Engineer: The target is the flagellar protein FlbD from Eubacteriales: MIFLTKLDGKEFLLNELMIESVTETPDTVITLSNGHTYIVRESMKELQNKILEYNRRRRRFGRKAAADGQEPLT

The starting nanobody, numbered sequentially along its chain, is: DVQLVESGGGLVQAGGSLRVSCAASGRTSSLYQMGWFRQAPGKEREFVAAIGLGMEMTYYADSVKGRFTISRDSAKNTVYLQMNSLKPEDTAVYYCAAAKKFYFRPALRPGNFDYWGQGTQVTVSS

Predicted structure:
């Protein structure tokens, strides 16, 4: 779960595993797998940072697995 | 309006390495993701790897994780796939694809990609 902010400034929790697609033109539009759409104040970069931080928390069990949704190594 | 051109395919022995490239031209500012799909004879086109252009996140098919690396040169609008530890099962036509949205897994499937290259053959001999 990650905190995001609607255009009116209200925060909400989003299950990042439900996210299907994102675009930014210029507002960030998130489409979920159930078809629901959110317009948020966070940029794509800010959204990326929140998702990557969540992914790092999931990997603190000491297991080595190939990471999905990671930044490019190069 | 967007053209994708693959290069770098060829014949290589098992355990070898190969780097394929995809150059994008035209209206590339509309693109948010580029990636690679592959198709072996008699099989459906399958996801290999993707990289975001607005969200700089990478995804890999389970079958290539740890062996393949996707990267981007934004100055040249070019995406690379470094393929190491190649296996005969990696033999396929590799297609570059691009999308006008950033897709998460499991939405990384052919139907969601808007632009396609003509493909480059990669053949891995045993």
């Amino acid at each position: 779960m990650i905190f995001l902010t609607k255009l009116d400034g209200k925060e909400f929790l989003l299950n990042e595993l439900m996210i299907e697609s994102v675009t930014e033109t210029p507002d960030t539009v998130i489409t979920l797998s159930n078809g629901h759409t959110y317009i948020v104040r966070e940029s794509m970069k800010e959204l990326q940072n929140k998702i990557l931080e969540y992914n790092r928390r999931r990997r603190r069990f000491g297991r080595k697995a190939a990471a999905d949704g990671q930044e490019p190594l190069t | 309006d967007v053209q994708l051109v693959e290069s770098g395919g060829g014949l290589v022995q098992a355990g070898g390495s190969l780097r394929v490239s995809c150059a994008a031209s035209g209206r590339t500012s509309s693109l948010y993701q580029m990636g690679w799909f592959r198709q072996a004879p008699g099989k459906e086109r399958e996801f290999v790897a993707a990289i975001g252009l607005g969200m700089e996140m990478t995804y890999y098919a389970d079958s290539v994780k740890g062996r393949f690396t996707i990267s981007r040169d934004s100055a040249k609008n070019t995406v690379y796939l470094q393929m190491n530890s190649l296996k005969p099962e990696d033999t396929a036509v590799y297609y570059c694809a691009a999308a006008k949205k950033f897709y998460f897994r499991p939405a990384l499937r052919p139907g969601n990609f808007d632009y396609w290259g003509q493909g480059t053959q990669v053949t891995v001999s045993s």

Analyst: Every structure and binding outcome here is a computational prediction, and none comes from an assay.

Engineer: Can you tell me whether Tyr32 to Trp, in the binder's CDR1, improves or worsens predicted binding?

Analyst: Neither; it looks neutral. Tyr32 hydrogen-bonds to the backbone of the target's Glu24 and rests against Met44. Trp loses that bond but lies against both residues, so its broader ring may compensate. The starting design remains the template, our best so far.

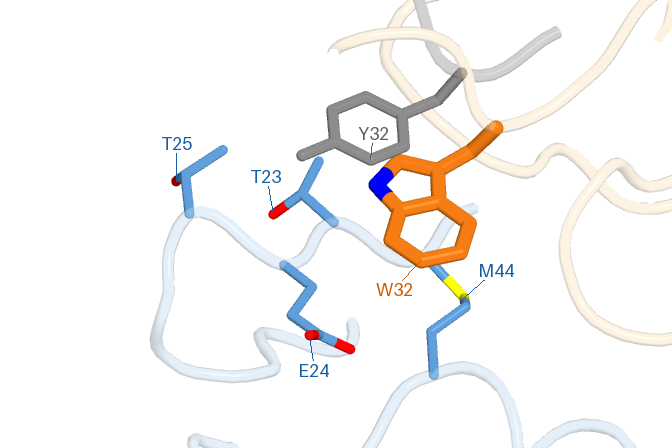
Tyr32 to Trp, with the old side chain gray, the new one orange, and the target's Thr23, Glu24, Thr25 and Met44 blue. In every panel, a dashed line is a polar contact in that particular model; the text follows the consensus of the predictions, so the two can differ.

Engineer: Is the variant with Tyr103 to Asn and Ala107 to Lys, both in CDR3, an upgrade or a downgrade?

Analyst: A predicted downgrade. Lys107 adds a salt bridge to the target's Glu20, which Ala already touches. But Tyr103 lies against the target's Ser21, while Asn only grazes it and Glu20. The lost ring contact may outweigh the charge pair, though the two effects can't be separated.

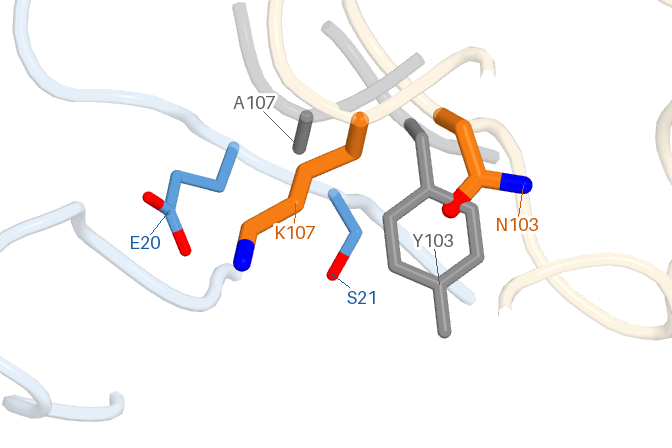
Tyr103 to Asn and Ala107 to Lys, beside the target's Glu20 and Ser21.

Engineer: I'm tempted to drop Met57 to Trp, in CDR2, from the panel. Would that mean missing a better binder?

Analyst: Yes, keep it; it is predicted to bind better. Met57 touches the target's Gln48 and Gly69. Trp spreads across Gln48, Ile51 and Leu52 on the helix and reaches Glu71 and Pro72. Covering that largely hydrophobic patch with a broad ring probably explains the gain. This variant becomes the template.

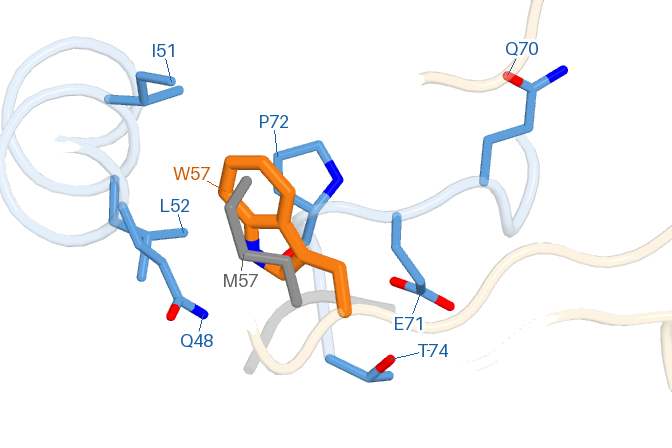
Met57 to Trp, with the target's Gln48, Ile51, Leu52, Glu71 and Pro72.

Engineer: Does Tyr32 to Asp improve or worsen binding?

Analyst: It worsens predicted binding sharply. Tyr32's backbone bond to the target's Glu24 goes, and Asp only brushes Val22, Thr23, Glu24 and Met44. It is probably too short to replace a ring, and it puts negative charge near a glutamate.

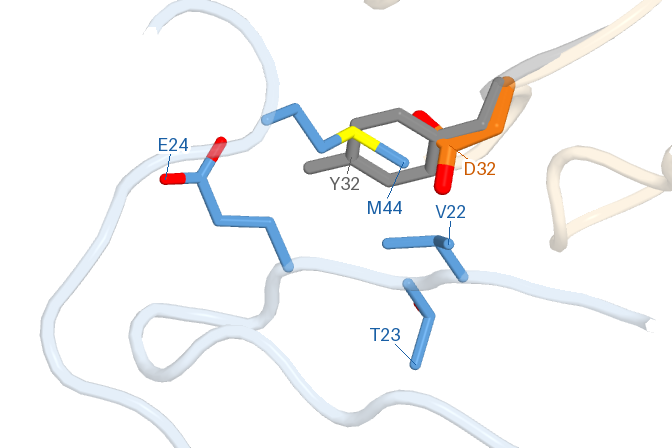
Tyr32 to Asp, facing the target's Val22, Thr23, Glu24 and Met44.

Engineer: Is Met55 to Asn with Trp57 to Met, both in CDR2, an upgrade or a downgrade?

Analyst: A large downgrade, with no reliable complex predicted. In the template, Met55 nestles among the target's Val22, Met44, Leu47 and Gln48, a mostly greasy site that seems ill suited to polar Asn. The other substitution undoes the earlier gain, but the starting design docks with Met57, which casts suspicion on Asn55.

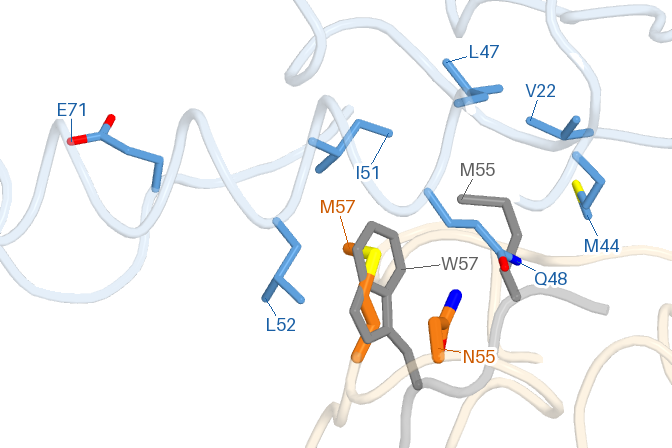
Met55 to Asn and Trp57 to Met, near the target's Val22, Met44, Leu47, Gln48, Ile51 and Leu52.

Engineer: Would dropping Gly54 to Ala in CDR2, paired with Phe102 to Leu in CDR3, mean missing a better binder?

Analyst: No, drop it; predicted binding falls steeply and the docking becomes uncertain. Gly54 just skims the target's Met44 and Gln48, while Phe102 pairs backbone to backbone with its Val22. An added methyl could crowd the loop, or losing the ring could unsettle CDR3; this pair can't tell us which.

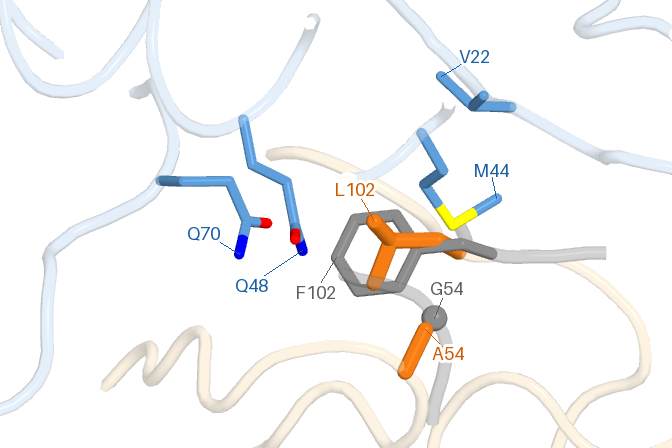
Gly54 to Ala and Phe102 to Leu, with the target's Val22, Met44 and Gln48.

Engineer: Can you tell me whether Lys101 to Pro, in CDR3, improves or worsens binding?

Analyst: It worsens it greatly, and the prediction finds no convincing placement. Lys101 leans on the target's Ser21, just before the stretch of CDR3 that pairs with the target's strand. Proline restricts the backbone and lacks an amide hydrogen, so it may distort that stretch as well as remove the lysine contact.

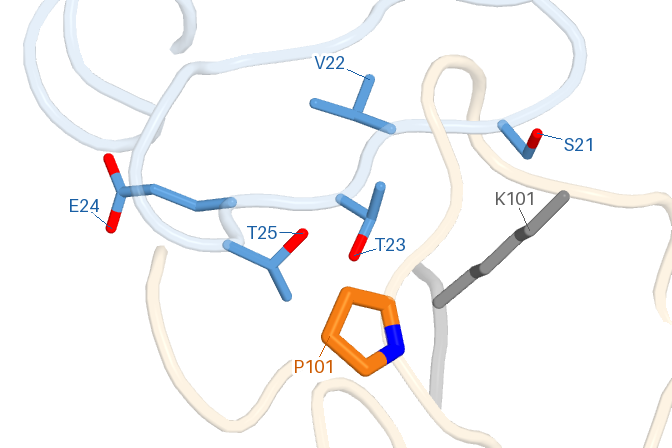
Lys101 to Pro, laid onto the template's pose beside the target's Ser21 through Thr25.

Engineer: Is Phe102 to Tyr with Arg105 to Ala, both in CDR3, an upgrade or a downgrade?

Analyst: Neither; a sideways move in predicted binding. Tyr102 keeps an aromatic ring and the backbone bond to the target's Val22. Arg105 forms a salt bridge with the target's Asp68 in the starting design but has no stable contact in this template, so Ala probably has little to lose. The template stays.

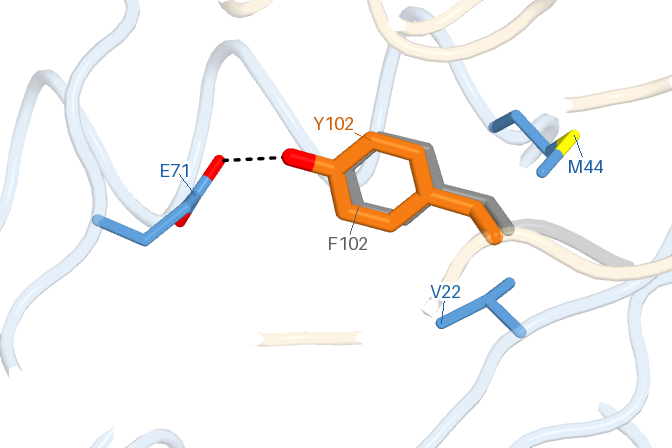
Phe102 to Tyr, near the target's Val22, Met44 and Glu71.

Engineer: I'm tempted to drop Met55 to Ser with Lys101 to Tyr. Would I miss a better binder?

Analyst: No; binding is predicted to decline severely, with no dependable docking. Small, polar Ser is unlikely to fill Met55's place against the target's Val22, Met44 and Leu47, and Tyr puts a bulky ring where flexible Lys meets its Ser21. Either could be responsible.

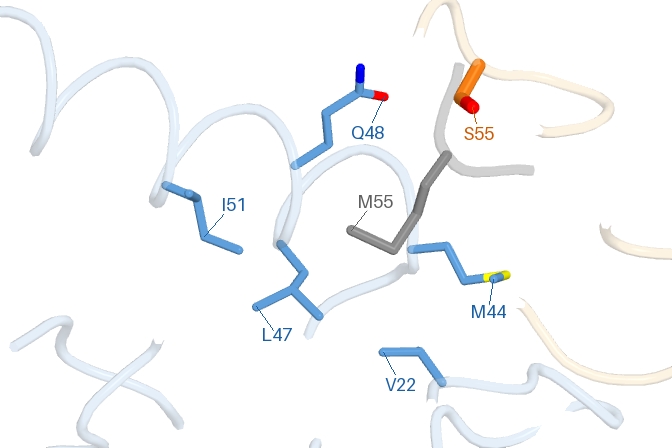
Met55 to Ser, laid onto the template's pose among the target's Val22, Met44, Leu47, Gln48 and Ile51.

Engineer: Does Phe102 to Met with Ala107 to Gln improve or worsen binding?

Analyst: It worsens it greatly; no trustworthy complex is predicted. Phe102 bonds to the target's Val22 through its backbone, and Ala107 sits against its Glu20. Met might support the loop less well than a rigid ring, or Gln might crowd it, but the contacts don't settle the cause.

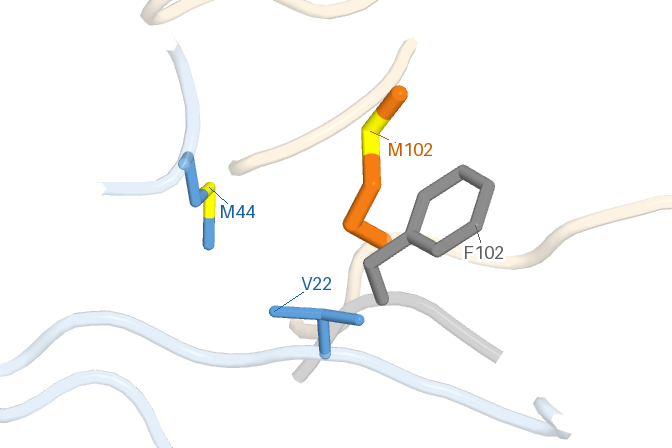
Phe102 to Met, beside the target's Val22 and Met44.

Engineer: Is Thr58 to Leu in CDR2, together with Lys101 to Asn, an upgrade or a downgrade?

Analyst: A large predicted downgrade. Position 58's backbone bond moves from the target's Glu71 to Gln70, and the binder's Trp57 loses touch with Glu71 and Pro72. Asn101 trades the contact with the target's Ser21 for a hydrogen bond to Thr23. That bond apparently can't offset the losses, though neither substitution can be blamed alone.

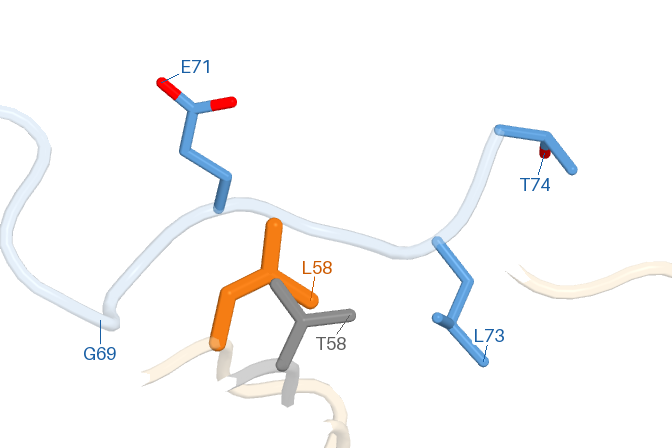
Thr58 to Leu, with the target's Gly69, Glu71, Leu73 and Thr74.

Engineer: Would dropping Glu56 to Thr with Trp57 to Phe, both in CDR2, mean missing a better binder?

Analyst: Yes, keep it; it is predicted to bind better. Thr56 retains Glu's backbone bond to the target's Gln48 and adds a side-chain hydrogen bond to it. Phe57 still covers the target's Gln48, Ile51 and Leu52, and meets Leu73 instead of Glu71 and Pro72. Thr58 loses its backbone bond to the target's Glu71, and Phe104 its side-chain contact with Glu20. The new bond and the hydrophobic fit may both contribute, and this pair goes forward as the template.

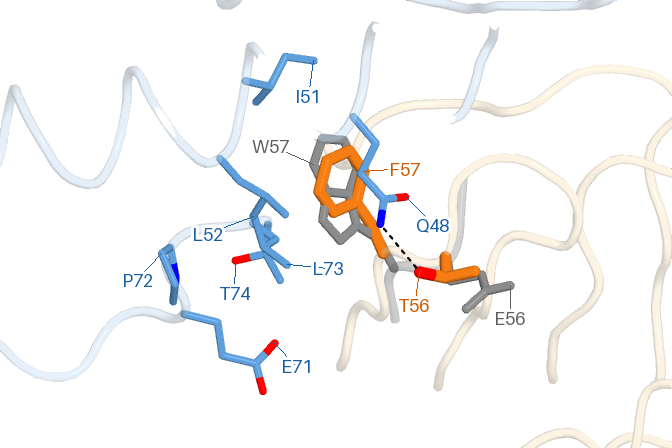
Glu56 to Thr and Trp57 to Phe, with the target's Gln48, Ile51, Leu52, Glu71, Pro72 and Leu73.

Engineer: Can you tell me whether Thr58 to Val with Phe104 to Leu, in CDR3, improves or worsens binding?

Analyst: It worsens predicted binding markedly, and the binder shifts position. Leu104 keeps the contact with the target's Ile19 and the backbone bond to Glu20, but loses Ile51. Thr58 only grazes the target's Glu71 and Thr74, whereas Val bonds backbone to backbone with Gly69. The binder's Arg105 and Arg109 gain salt bridges to Asp68 and Glu20, respectively, without rescuing it. Phe104's reach from strand to helix may be the key loss, though it isn't isolated.

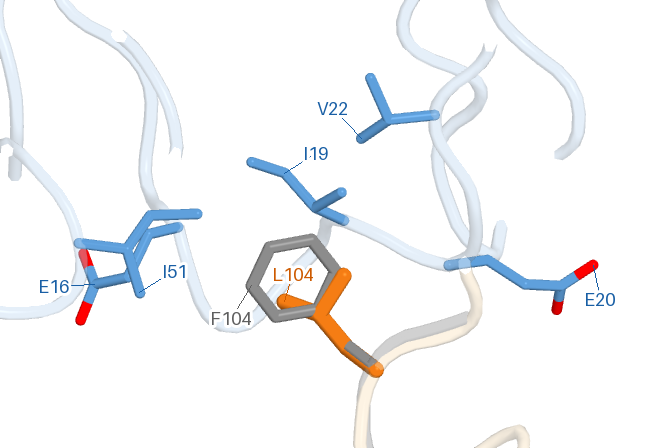
Phe104 to Leu, with the old binder laid onto the new pose near the target's Ile19, Glu20, Val22 and Ile51.

Engineer: Is Thr56 to Leu with Phe102 to Tyr an upgrade or a downgrade?

Analyst: A predicted downgrade. Leu56 keeps the backbone bond to the target's Gln48 but has no hydroxyl for the side-chain bond. Tyr102 still pairs with the target's Val22, and Phe104 regains contact with Glu20. Since Tyr102 also appears in a neutral variant, losing Thr56 is the likelier cause.

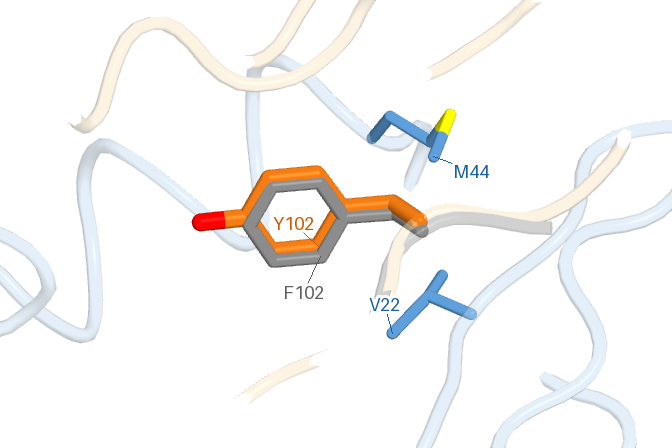
Phe102 to Tyr, next to the target's Val22 and Met44.

Engineer: I'm tempted to drop Phe102 to Leu on its own. Would that mean missing a better binder?

Analyst: No, drop it; predicted binding declines. The backbone bond to the target's Val22 survives, so the contacts don't explain the loss. The ring may help hold CDR3 in shape.

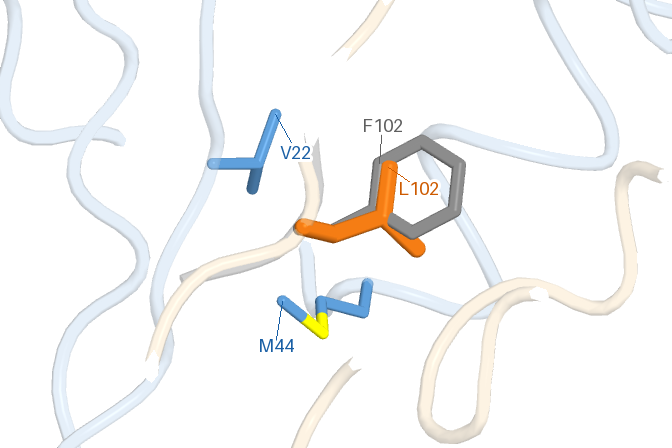
Phe102 to Leu, alongside the target's Val22 and Met44.

Engineer: Does Tyr103 to Asp with Phe104 to Val improve or worsen binding?

Analyst: It worsens it severely, leaving no credible predicted complex. The pair removes the ring against the target's Ser21 and the ring spanning its Ile19 and Ile51. Val is probably too short for that span, and Asp brings negative charge near the target's Glu20. Both may hurt.

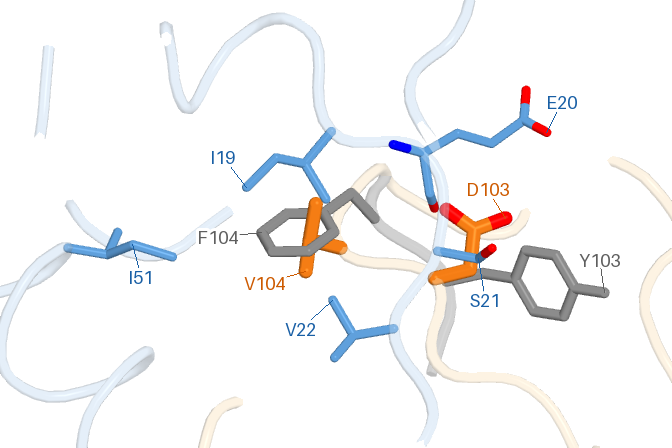
Tyr103 to Asp and Phe104 to Val, laid onto the template's pose by the target's Ile19, Glu20, Ser21, Val22 and Ile51.

Engineer: Is Thr58 to Ile an upgrade or a downgrade?

Analyst: Neither; predicted binding stays about level. Thr58 makes only glancing contact with the target's Glu71 and Thr74, while Ile settles against Leu73. That C-terminal tail changes partners between variants, so touching it may be worth little. The template keeps Thr58.

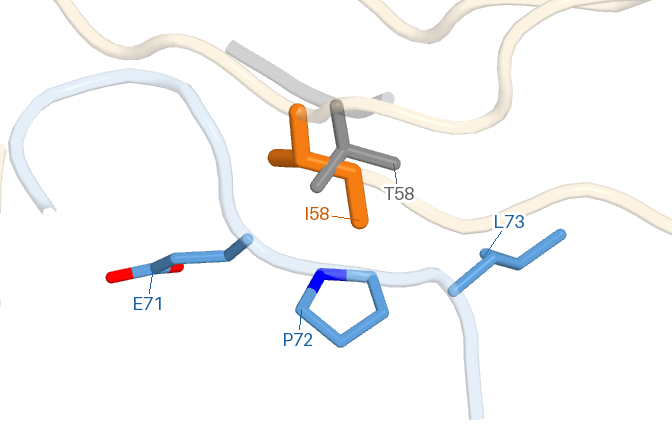
Thr58 to Ile, near the target's Glu71, Pro72 and Leu73.

Engineer: Would dropping Phe102 to Asn mean missing a better binder?

Analyst: No; it is predicted to bind far worse. Asn keeps the backbone bond to the target's Val22 and even adds contact with Val22 and Met44, while Phe104 touches Glu20 again, so lost contacts aren't the explanation. A polar amide may be costly beside those hydrophobic residues, and it lacks whatever support the ring gives the loop.

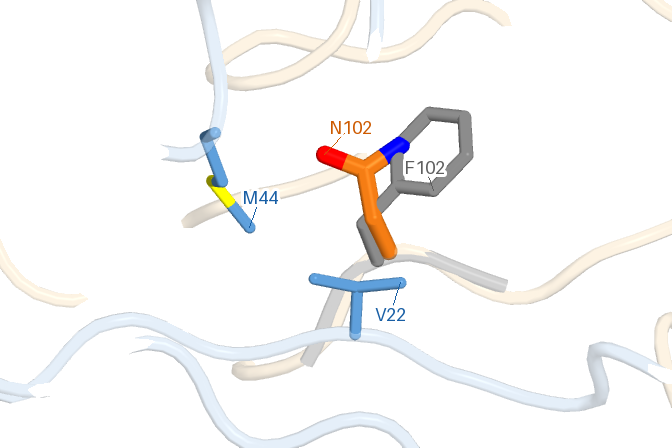
Phe102 to Asn, with the target's Val22 and Met44.

Engineer: Can you tell me whether Phe57 to Leu improves or worsens binding?

Analyst: It worsens predicted binding. Leu still touches the target's Gln48 and Leu52 but loses Ile51 and Leu73, and a new contact between Phe104 and the target's Val22 doesn't make up for it. As with Met, hydrophobicity alone seems insufficient here without a ring's breadth.

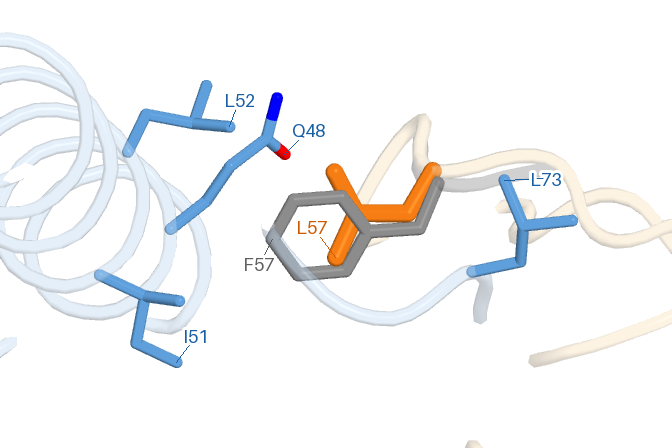
Phe57 to Leu, facing the target's Gln48, Ile51, Leu52 and Leu73.

Engineer: Which design comes out best overall?

Analyst: The one carrying Glu56 to Thr and Met57 to Phe, the latter reached by way of Trp. It is predicted to bind better than the start, with a confidently modelled interface: DVQLVESGGGLVQAGGSLRVSCAASGRTSSLYQMGWFRQAPGKEREFVAAIGLGMTFTYYADSVKGRFTISRDSAKNTVYLQMNSLKPEDTAVYYCAAAKKFYFRPALRPGNFDYWGQGTQVTVSS

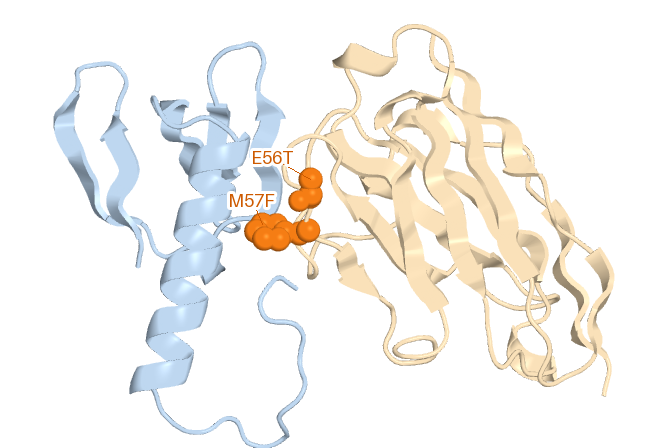
The final complex, with the target pale blue, the binder pale orange and the side chains that differ from the start as orange spheres.

Engineer: So what does this target want from a binder?

Analyst: The predictions favor a grip on both its strand and the neighboring helix. On the helix, they favor an aromatic ring at binder position 57 over the target's Ile51 and Leu52, Thr56 hydrogen-bonding to Gln48, and Met55 filling the site by Val22, Met44 and Leu47.

Along the strand, they favor backbone bonds from binder positions 102 and 104 to the target's Val22 and Glu20, with Phe, or possibly Tyr, at 102 and Phe104 reaching Ile19 and Ile51. Lys101 and Tyr103 are best left against the target's Ser21, and binder position 32 suits Tyr or Trp. The case for Met55, Tyr103 and Phe104 rests on paired substitutions, so it is less certain.

The predictions argue against Asp at binder position 32, Pro at 101, and smaller or polar side chains in place of the rings or Met55. Extra salt bridges and contacts with the target's tail bring no evident predicted gain, so they seem a poor trade for hydrophobic coverage of the strand and helix.